Designing a nanobody against TonB from Prevotella histicola

The target was the energy transducer TonB from Prevotella histicola: MPSYRGGYTTFLHDFSTNFQYSNQIDNNIQTNIVVQYVINKKGRLVGARIFNKEDKDLSCFDKAVLEALEKVQNWTPGEYHHKKVNVIIKQTIQIDMH

The starting nanobody, numbered sequentially rather than by an antibody scheme, was: QVQLVESGGGLVQAGGSLRLSCAASRRLFSKLAMAWFRQAPGKEREFVAKINHTGRTTTYGDSVKGRFTISRDNAEYLVYLQMDSLKPEDTAVYYCAAKSIIQLGPGGSGFQYWGQGTQVTVSS

Predicted starting complex, target first:
């Protein structure tokens, strides 16, 4: 399985730093958002999308989540039988600005 | 890793005041909602006060509303609980707690980071 360099706390920091929607004042957002993306065999996060949601239906909040996620690139690739492989990840992100 | 350290507890007479401080790790502080909880012997932990990550929204438990004030200093990574008009019923161990506004997974709504607590004793 791919891993993020520095672990969960570092991933959380990097994502939070790049999540520009959280810089908007007085938003009482409490939501779970499910993202899907690939960590490719070069260790790059690519193809980020909202699970079961088409691009035309993305909200401004959804777009901010995806933009932040695409800037978070300190991944190591997954391995299978000592070879680097592409891995699809489905991840719930809880956002509670209340 | 977020670490929280409370200070400012002690013995105070009823009707007096006390200010608790919570020092938090610099890392992620601007993305943390902060709260105070308390636990008296033989009782369940009780919510006292919460302040959101910007400091603009505060929430208080009914038993302390009007008497306690939560605030934060984001430049110094500090959270305060000003406790006025103290009563013997306020005697408890007070805990600083933090919750990230962004969490991974289908996690619960609870607070993830907790301090060791500081004792407050209010005498008659």
């Amino acid at each position: 399985m791919p891993s993020y360099r520095g672990g969960y706390t570092t991933f959380l920091h990097d994502f939070s730093t790049n999540f520009q929607y959280s810089n908007q004042i007085d938003n009482n957002i409490q939501t779970n958002i499910v993202v899907q993306y690939v960590i490719n065999k070069k260790g790059r996060l690519v193809g980020a999308r909202i699970f079961n949601k088409e691009d035309k239906d993305l909200s401004c909040f959804d777009k901010a989540v995806l933009e932040a996620l695409e800037k978070v690139q300190n991944w190591t690739p997954g391995e299978y039988h000592h070879k680097k492989v592409n891995v699809i990840i489905k991840q719930t992100i809880q956002i509670d600005m209340h | 890793q977020v670490q929280l350290v409370e200070s400012g507890g002690g013995l105070v007479q009823a009707g007096g005041s006390l200010r608790l401080s919570c020092a938090a790790s610099r890392r992620l502080f601007s993305k943390l909602a902060m709260a105070w909880f308390r636990q008296a012997p033989g009782k369940e932990r009780e919510f006292v006060a919460k302040i959101n990550h910007t400091g603009r929204t505060t929430t208080y438990g009914d038993s302390v509303k009007g008497r306690f004030t939560i605030s934060r200093d984001n430049a110094e990574y500090l959270v305060y609980l000003q406790m006025d008009s103290l009563k013997p019923e306020d005697t408890a161990v007070y805990y600083c707690a933090a919750k990230s506004i962004i969490q991974l997974g289908p996690g619960g709504s609870g607070f993830q980071y907790w301090g060791q607590g500081t004792q407050v004793t209010v005498s008659s």

All structures and binding outcomes here are computed predictions, with no affinity measurements behind them.

The first variant, p.Gln103His/p.Pro106Arg in the nanobody's CDR3, was predicted to be damaging. Gln103 had formed a backbone-to-backbone hydrogen bond with Gln94 on a target strand, while Pro106 had only grazed the target's Thr92. The variant could not be placed reliably, so its contacts were unknown and neither replacement could be singled out. The starting sequence remained the best design so far.

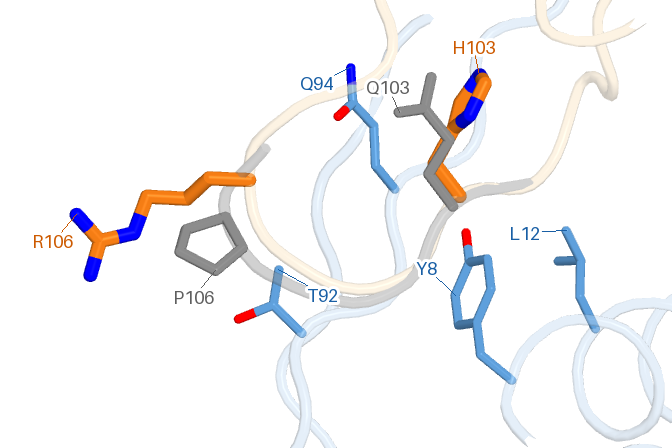
Close-up of p.Gln103His/p.Pro106Arg, with old side chains in gray, new ones in orange and the target's Tyr8, Leu12, Thr92 and Gln94 in blue. Dashes in these pictures mark polar contacts in a single prediction; the discussion ignores those that don't recur across predictions.

With p.Lys50Tyr/p.Tyr113Asp, predicted affinity fell. Lys50 in CDR2 had brushed the target's His98, and Tyr113 in CDR3 had made no lasting contact. No dependable model of the complex emerged, and such sparse original contacts did not explain the decline.

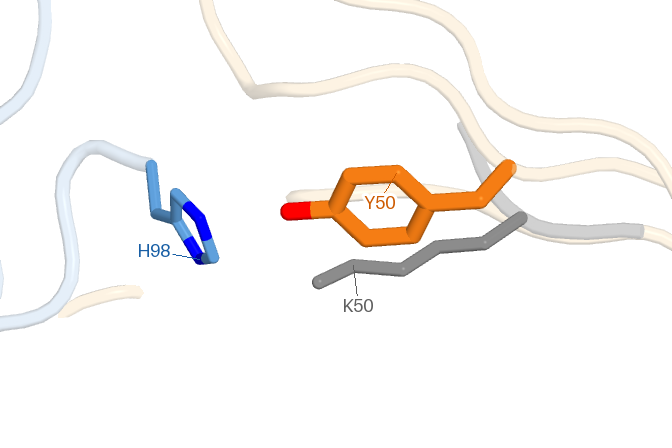
The p.Lys50Tyr replacement is shown with the target's His98.

Predicted binding was weaker for p.Ile101Met. In CDR3, Ile101 had rested against the target's Asp96 and Met97 and bonded to Asp96 backbone to backbone. With methionine, the binding position became uncertain. Both residues are hydrophobic, so shape may have mattered: isoleucine is compact and branches next to the backbone, which favors the extended conformation used in strand pairing.

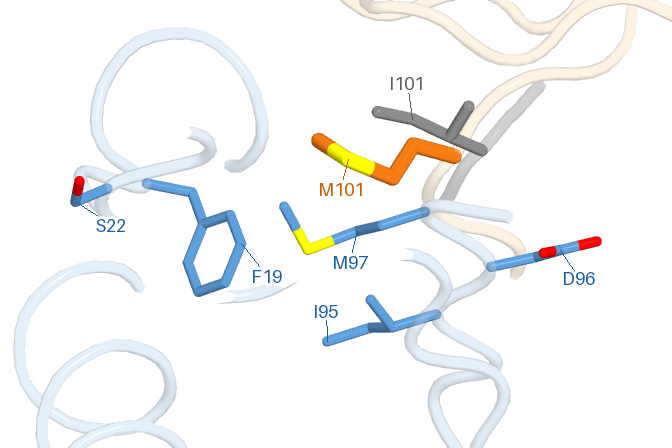
The p.Ile101Met replacement is shown with the target's Phe19, Ile95, Asp96 and Met97.

The variant p.Lys31Ala/p.Ile102Leu was predicted to be tolerated, with little net change. In CDR1, Lys31 had leaned on the target's Ser16 and hydrogen-bonded to its Ser22, whereas alanine scarcely reached Ser16. In CDR3, Ile102 had nestled against the target's Leu12, Phe15, Ser16 and Phe19, and leucine kept this patch except for trading Leu12 for Ile95. The nanobody's Arg27 and Leu28 also gained contact with the target's Thr9. Leucine's similar size and hydrophobicity probably preserved the fit, but neither replacement was carried forward.

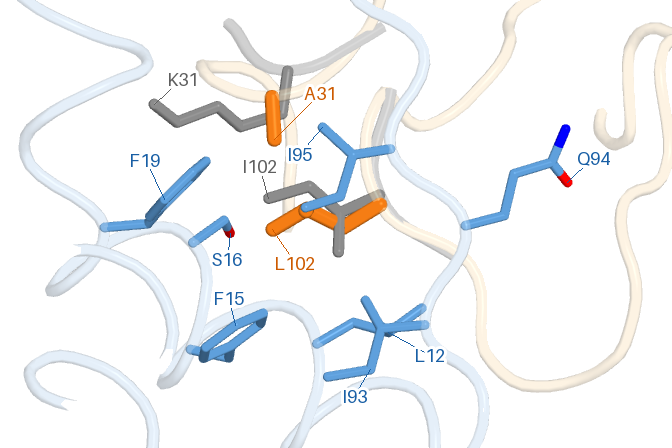
The p.Lys31Ala/p.Ile102Leu replacements are shown with the target's Leu12, Phe15, Ser16, Phe19 and Ile95.

Predicted affinity decreased with p.Lys50Pro/p.Arg56His/p.Gly107Lys. The original residues had all been peripheral: Lys50 and Arg56 in CDR2 lay near the target's His98 and its Ile25 and Asp26, respectively, and Gly107 in CDR3 skimmed its Gln94. The variant had no well-defined placement. Adding proline or removing glycine restricts a backbone, so the nanobody's own shape may have suffered, but the contacts did not settle this.

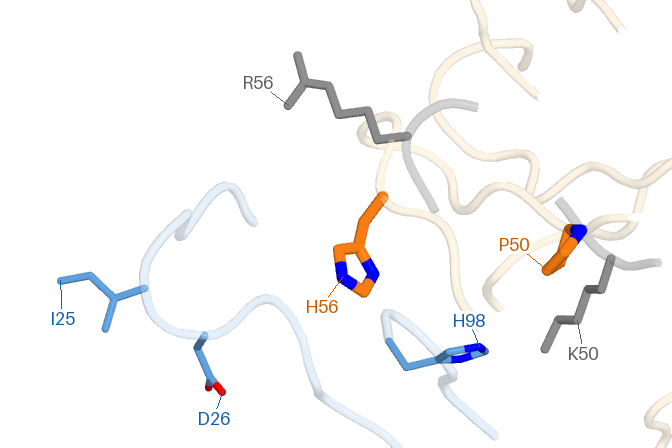
The p.Lys50Pro and p.Arg56His replacements are shown with the target's Ile25, Asp26 and His98.

The pair p.His53Pro/p.Lys99Arg was predicted to be advantageous. In CDR2, proline lay against the target's Met97 as histidine had. In CDR3, arginine kept the lysine's salt bridge to the target's Asp96, lost some close contact with it, and added a hydrogen bond to the backbone of the target's His98. CDR1 also shifted: Leu28 met the target's Ser16, the backbone of Ser30 bonded to the target's Tyr21, and Lys31 swapped its earlier contacts for a bond to the Ser16 backbone. Arg27 lost contact with the target's His13. Arginine's broader hydrogen-bonding group and proline's rigidity could each have helped. Both were kept in the new best design so far.

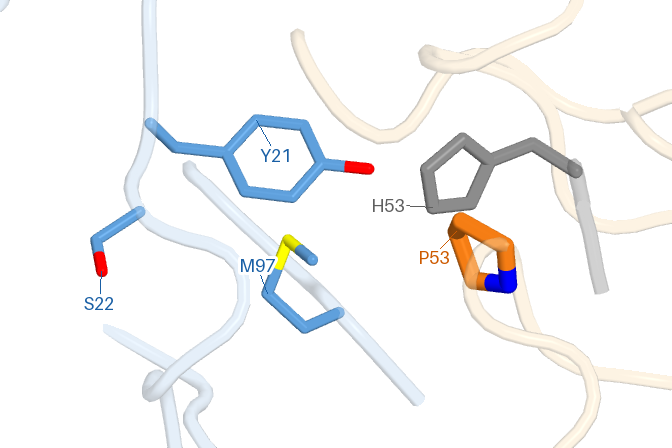
The p.His53Pro replacement is shown with the target's Tyr21, Ser22 and Met97.

For p.Ile102Asn, predicted affinity fell sharply. The nanobody's Ile102 had been seated against the target's Phe15, Ser16 and Phe19, and the asparagine variant found no convincing binding position. Aromatic rings offer an amide little in return for the water it must shed, which probably made a polar side chain unsuitable here.

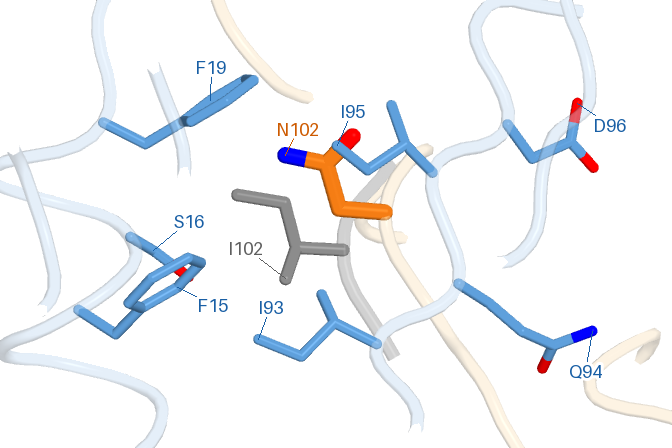
The p.Ile102Asn variant is laid onto the earlier design's pose, with the target's Phe15, Ser16, Phe19 and Ile95.

Predicted binding was far weaker with p.Leu28Gln/p.Ser30Phe/p.Arg99Asn. In CDR1, Leu28 had covered His13 and Ser16 on the target's helix, and Ser30 had bonded through its backbone to the target's Tyr21. In CDR3, Arg99 had engaged the target's Asp96 and His98. The new complex was too uncertain to interpret. Neutral asparagine cannot form a salt bridge and glutamine is more polar than leucine, so there was more than one plausible cause.

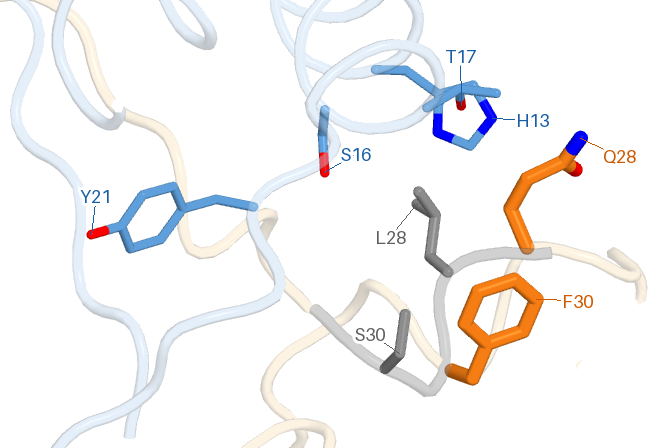
The p.Leu28Gln and p.Ser30Phe replacements are shown with the target's His13, Ser16, Thr17 and Tyr21.

Predicted affinity rose with p.Ser30Arg/p.Gln103Gly/p.Pro106Gly. Arg30 retained the serine's backbone bond to the target's Tyr21 and added a hydrogen bond to its Asn23. Gly103 preserved the pairing with the target's Gln94, which needs no side chain, while Gly106 gave up the proline's faint contact with that residue. Elsewhere in CDR3, Arg99 drew against the target's Asp96, Ile101 reached its Phe19 and the Leu104 backbone bonded to its Gln91, although Gly105 lost its pairing with the target's Thr92. Arginine's reach and a more flexible CDR3 may both have contributed. All three replacements passed into the best design so far.

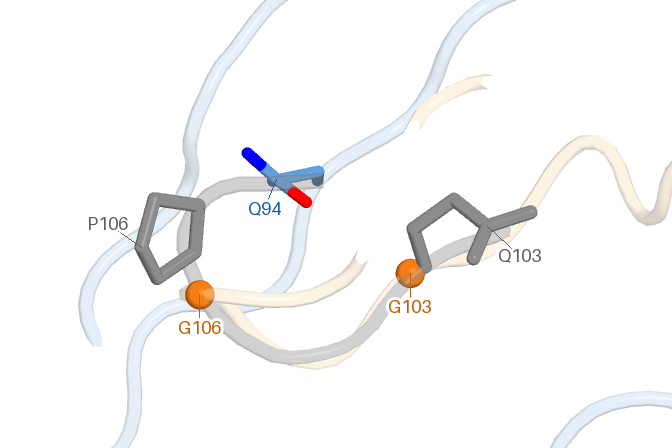
The p.Gln103Gly and p.Pro106Gly replacements are shown with the target's Gln94.

The variant p.Ile101Tyr/p.Gly105Asn was predicted to be severely damaging. The nanobody's Ile101 had fitted among the target's Phe19, Asp96 and Met97 while pairing with the Asp96 backbone, and Gly105 had made a backbone hydrogen bond to the target's Gln94. No reliable arrangement was found afterward. Tyrosine may have been the wrong shape, as methionine had seemed to be, or asparagine may have constrained the loop.

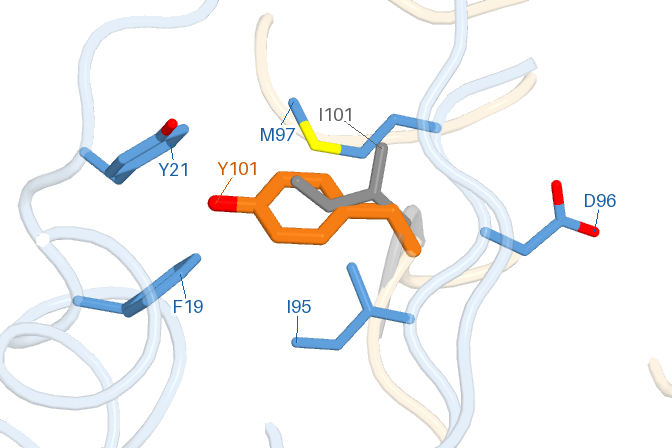
The p.Ile101Tyr replacement is shown with the target's Phe19, Tyr21, Asp96 and Met97.

With p.Arg27Ser/p.Thr54Ala/p.Arg56Asp, predicted affinity decreased greatly. Ser27 in CDR1 lost the arginine's light touch on the target's Thr17, and Ala54 in CDR2 kept only a marginal contact with the target's Asn27. Arg56 had lain along that asparagine and bonded to the backbone of the target's Ile25, whereas aspartate bonded only to Asn27. The nanobody's Arg30 also lost its bonds to the target's Tyr21 and Asn23, and Asn52 its bond to the target's Met97. Gains at Lys31, Gly105 and Gly107 of the nanobody did not compensate. Aspartate cannot donate a hydrogen bond to a backbone carbonyl as arginine can, which may explain part of the loss.

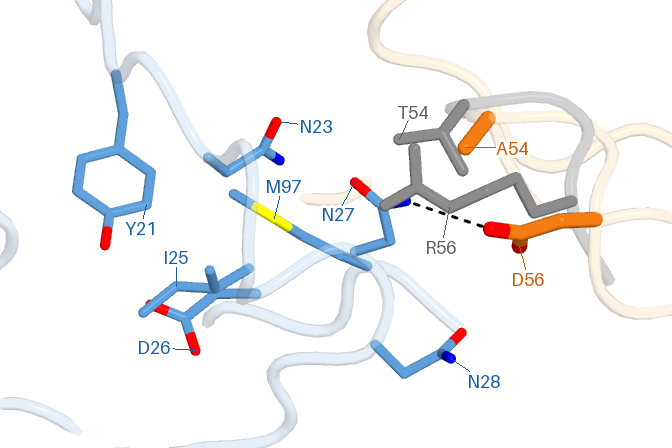
The p.Thr54Ala and p.Arg56Asp replacements are shown with the target's Tyr21, Ile25, Asn27 and Met97.

Predicted binding was much weaker for p.Ile102Val. At this CDR3 position, isoleucine had spanned the target's Leu12, Phe15, Ser16 and Phe19, but valine reached only Phe15 and Ser16. The nanobody's Arg30, Lys31 and Arg56 each lost a hydrogen bond too. Valine is just one carbon smaller, so together with the leucine and asparagine results, this suggested that the patch needed both hydrophobicity and enough bulk to fill it.

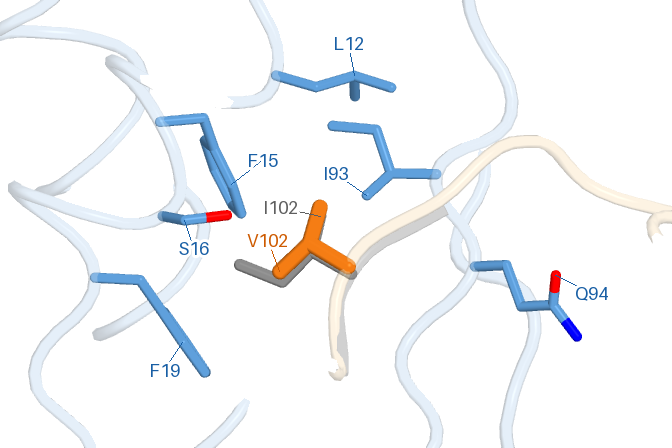
The p.Ile102Val replacement is shown with the target's Leu12, Phe15, Ser16 and Phe19.

Predicted affinity was essentially unchanged by p.Thr57Ser in CDR2. Threonine had hydrogen-bonded to the target's Asn27, while serine only brushed it, and the nanobody's Asn52 lost its bond to the backbone of the target's Met97. These bonds apparently added little, perhaps because water could replace them. The replacement was not adopted.

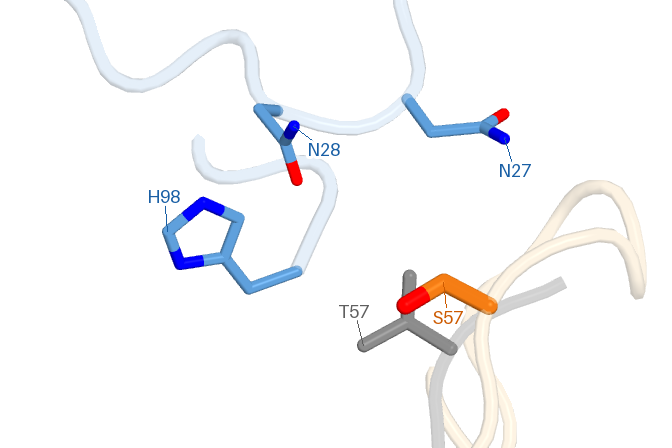
The p.Thr57Ser replacement is shown with the target's Asn27, Asn28 and His98.

With p.Ser100Met in CDR3, predicted affinity increased. Serine had hardly reached Ser16 on the target's helix, whereas methionine settled against it. In CDR1, Arg27 gained a hydrogen bond to the target's Thr17, and Lys31 moved against its Ser16 and Tyr21. The longer, flexible side chain probably filled a gap and helped seat the neighboring loop. This variant became the best design so far.

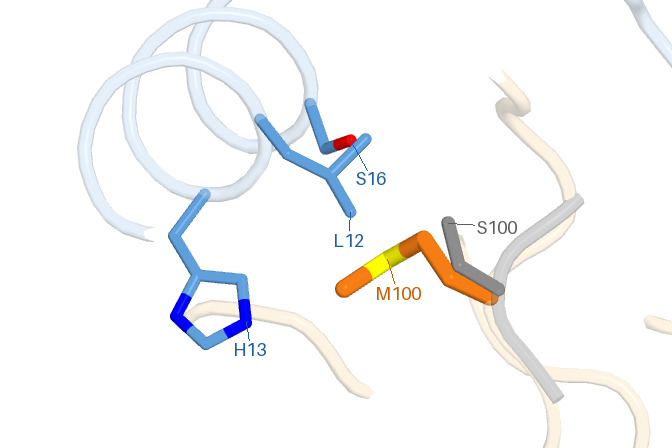
The p.Ser100Met replacement is shown with the target's Leu12, His13 and Ser16.

A steep fall in predicted affinity followed p.Lys31Gln. This CDR1 lysine had been bonding to the backbone of the target's Ser16, Thr17 and Phe19 while lying against Ser16 and Tyr21. Glutamine kept only the Ser16 bond, and the nanobody's Arg30 lost its hold on the target's Tyr21 and Asn23. A new backbone bond from Leu104 in CDR3 to the target's Tyr8 did not make up for this. Lysine's charged amine suits the free carbonyls at the end of a helix. Alanine may have been tolerated earlier because the starting design had not yet formed these bonds.

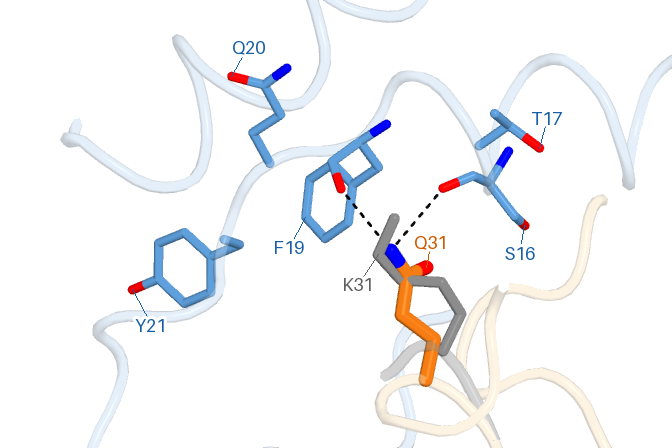
The p.Lys31Gln replacement is shown with the target's Ser16, Thr17, Phe19 and Tyr21.

The replacement p.Tyr113Ile in CDR3 was predicted to be highly damaging. Tyrosine had by now acquired a hydrogen bond to the target's His13, and isoleucine made no persistent contact. The nanobody's Arg27 lost its bond to the target's Thr17, and Leu104 exchanged its bond to the target's Gln91 for simple contact. Isoleucine lacks tyrosine's reach and hydroxyl. The ring may also have supported the nanobody's loops, since the earlier aspartate variant had fared poorly before this bond existed.

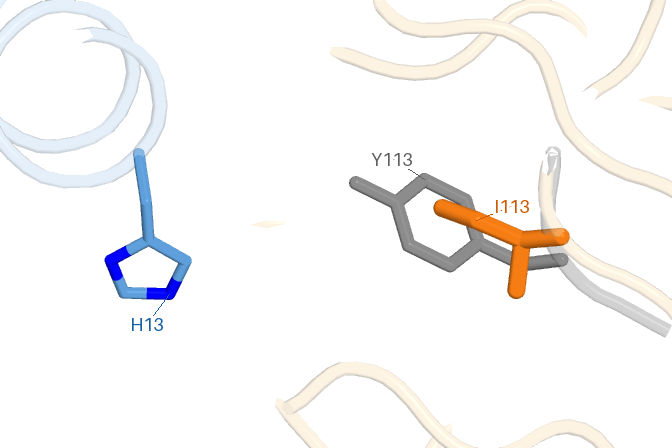
The p.Tyr113Ile replacement is shown with the target's His13.

For p.Ile101Pro/p.Gly103Ile, predicted binding was much weaker. These CDR3 positions had paired with the backbone of the target's Asp96 and Gln94, respectively, and Ile101 had also contacted its Phe19, Tyr21 and Met97. The variant's placement was unresolved. Proline has no backbone NH to donate and fits strands poorly, while isoleucine adds bulk where glycine had none, so either could have disrupted the pairing.

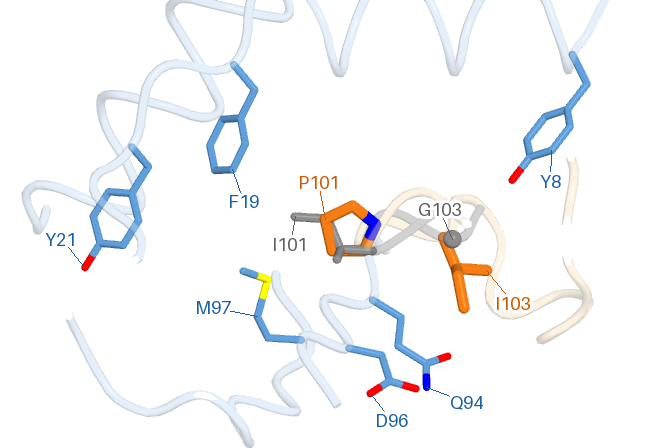
The p.Ile101Pro/p.Gly103Ile replacements are shown with the target's Phe19, Tyr21, Gln94, Asp96 and Met97.

Predicted affinity fell markedly with p.Lys31Leu/p.Gly103His. In CDR1, leucine still touched the target's Ser16 but lost all of the lysine's hydrogen bonds. The nanobody's Arg27 and Leu28 also let go of the target's Thr17, and Arg30 lost its backbone bond to the target's Tyr21. In CDR3, His103 kept the pairing with the target's Gln94 and added side-chain contact, while Leu104 reached the target's Ile93. Given the glutamine result, losing the lysine's amine was the likelier cause, although histidine's role was not isolated.

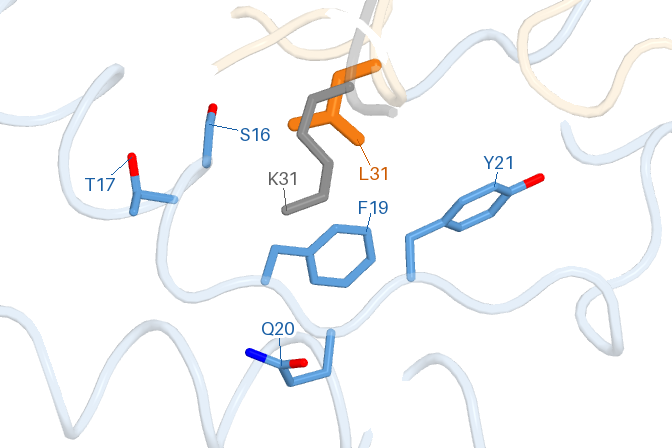
The p.Lys31Leu replacement is shown with the target's Ser16, Thr17, Phe19 and Tyr21.

The variant p.Arg99Ser/p.Gly103Asn was predicted to be strongly damaging. In CDR3, Arg99 had lain against the target's Asp96 and formed a salt bridge with it, and Gly103 had paired with the target's Gln94. No trustworthy model of the complex resulted. As with the earlier asparagine at position 99, the positive charge was removed, a plausible cause that could not be separated from the other replacement.

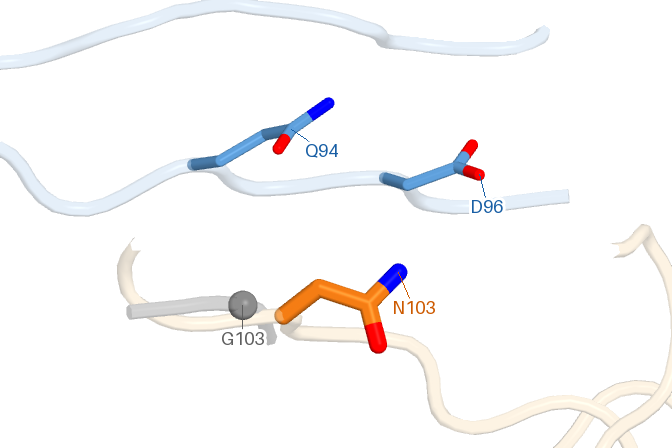
The p.Gly103Asn replacement is shown with the target's Gln94 and Asp96.

The best design overall carried p.Ser30Arg/p.His53Pro/p.Lys99Arg/p.Ser100Met/p.Gln103Gly/p.Pro106Gly. Its predicted binding was far stronger than that of the starting nanobody, and its interface was modelled with confidence.

Its sequence was: QVQLVESGGGLVQAGGSLRLSCAASRRLFRKLAMAWFRQAPGKEREFVAKINPTGRTTTYGDSVKGRFTISRDNAEYLVYLQMDSLKPEDTAVYYCAARMIIGLGGGGSGFQYWGQGTQVTVSS

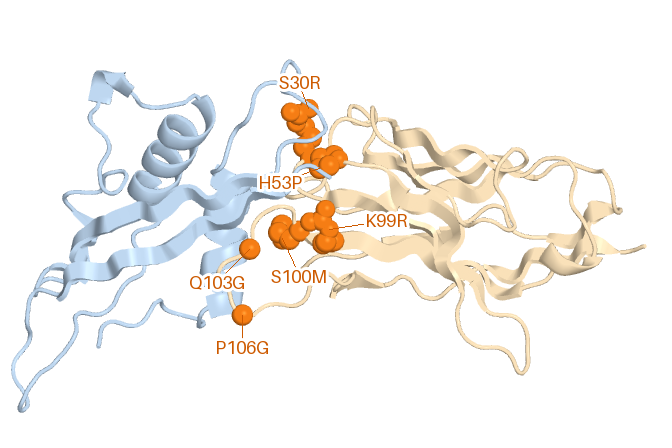
The whole final complex is shown with the target in pale blue, the nanobody in pale orange and the side chains that differ from the start as orange spheres.

The predictions favored a CDR3 that paired with the target's strand at Gln94 and Asp96 while presenting hydrophobic side chains to its helix and adjoining loop. That meant isoleucine at nanobody position 101, isoleucine or possibly leucine at 102 against the target's Phe15 and Phe19, and methionine at 100 against its Ser16. Leu104, never varied, covered the target's Phe11 and Leu12. A positive residue at nanobody position 99 suited the target's Asp96, although that preference, like those for Pro53, Gly103 and Gly106, rested on combined replacements.

Around this core, the predictions favored long hydrogen-bond donors on the nanobody: Lys31 for the backbone at the end of the target's helix, Tyr113 for its His13 and, less certainly, Arg30 and Arg56 for the loop from its Tyr21 to Asn27. They argued against a smaller or polar residue at 102, a different shape at 101, losing the charge at 99, and replacing Lys31 or Tyr113 once their hydrogen bonds had formed.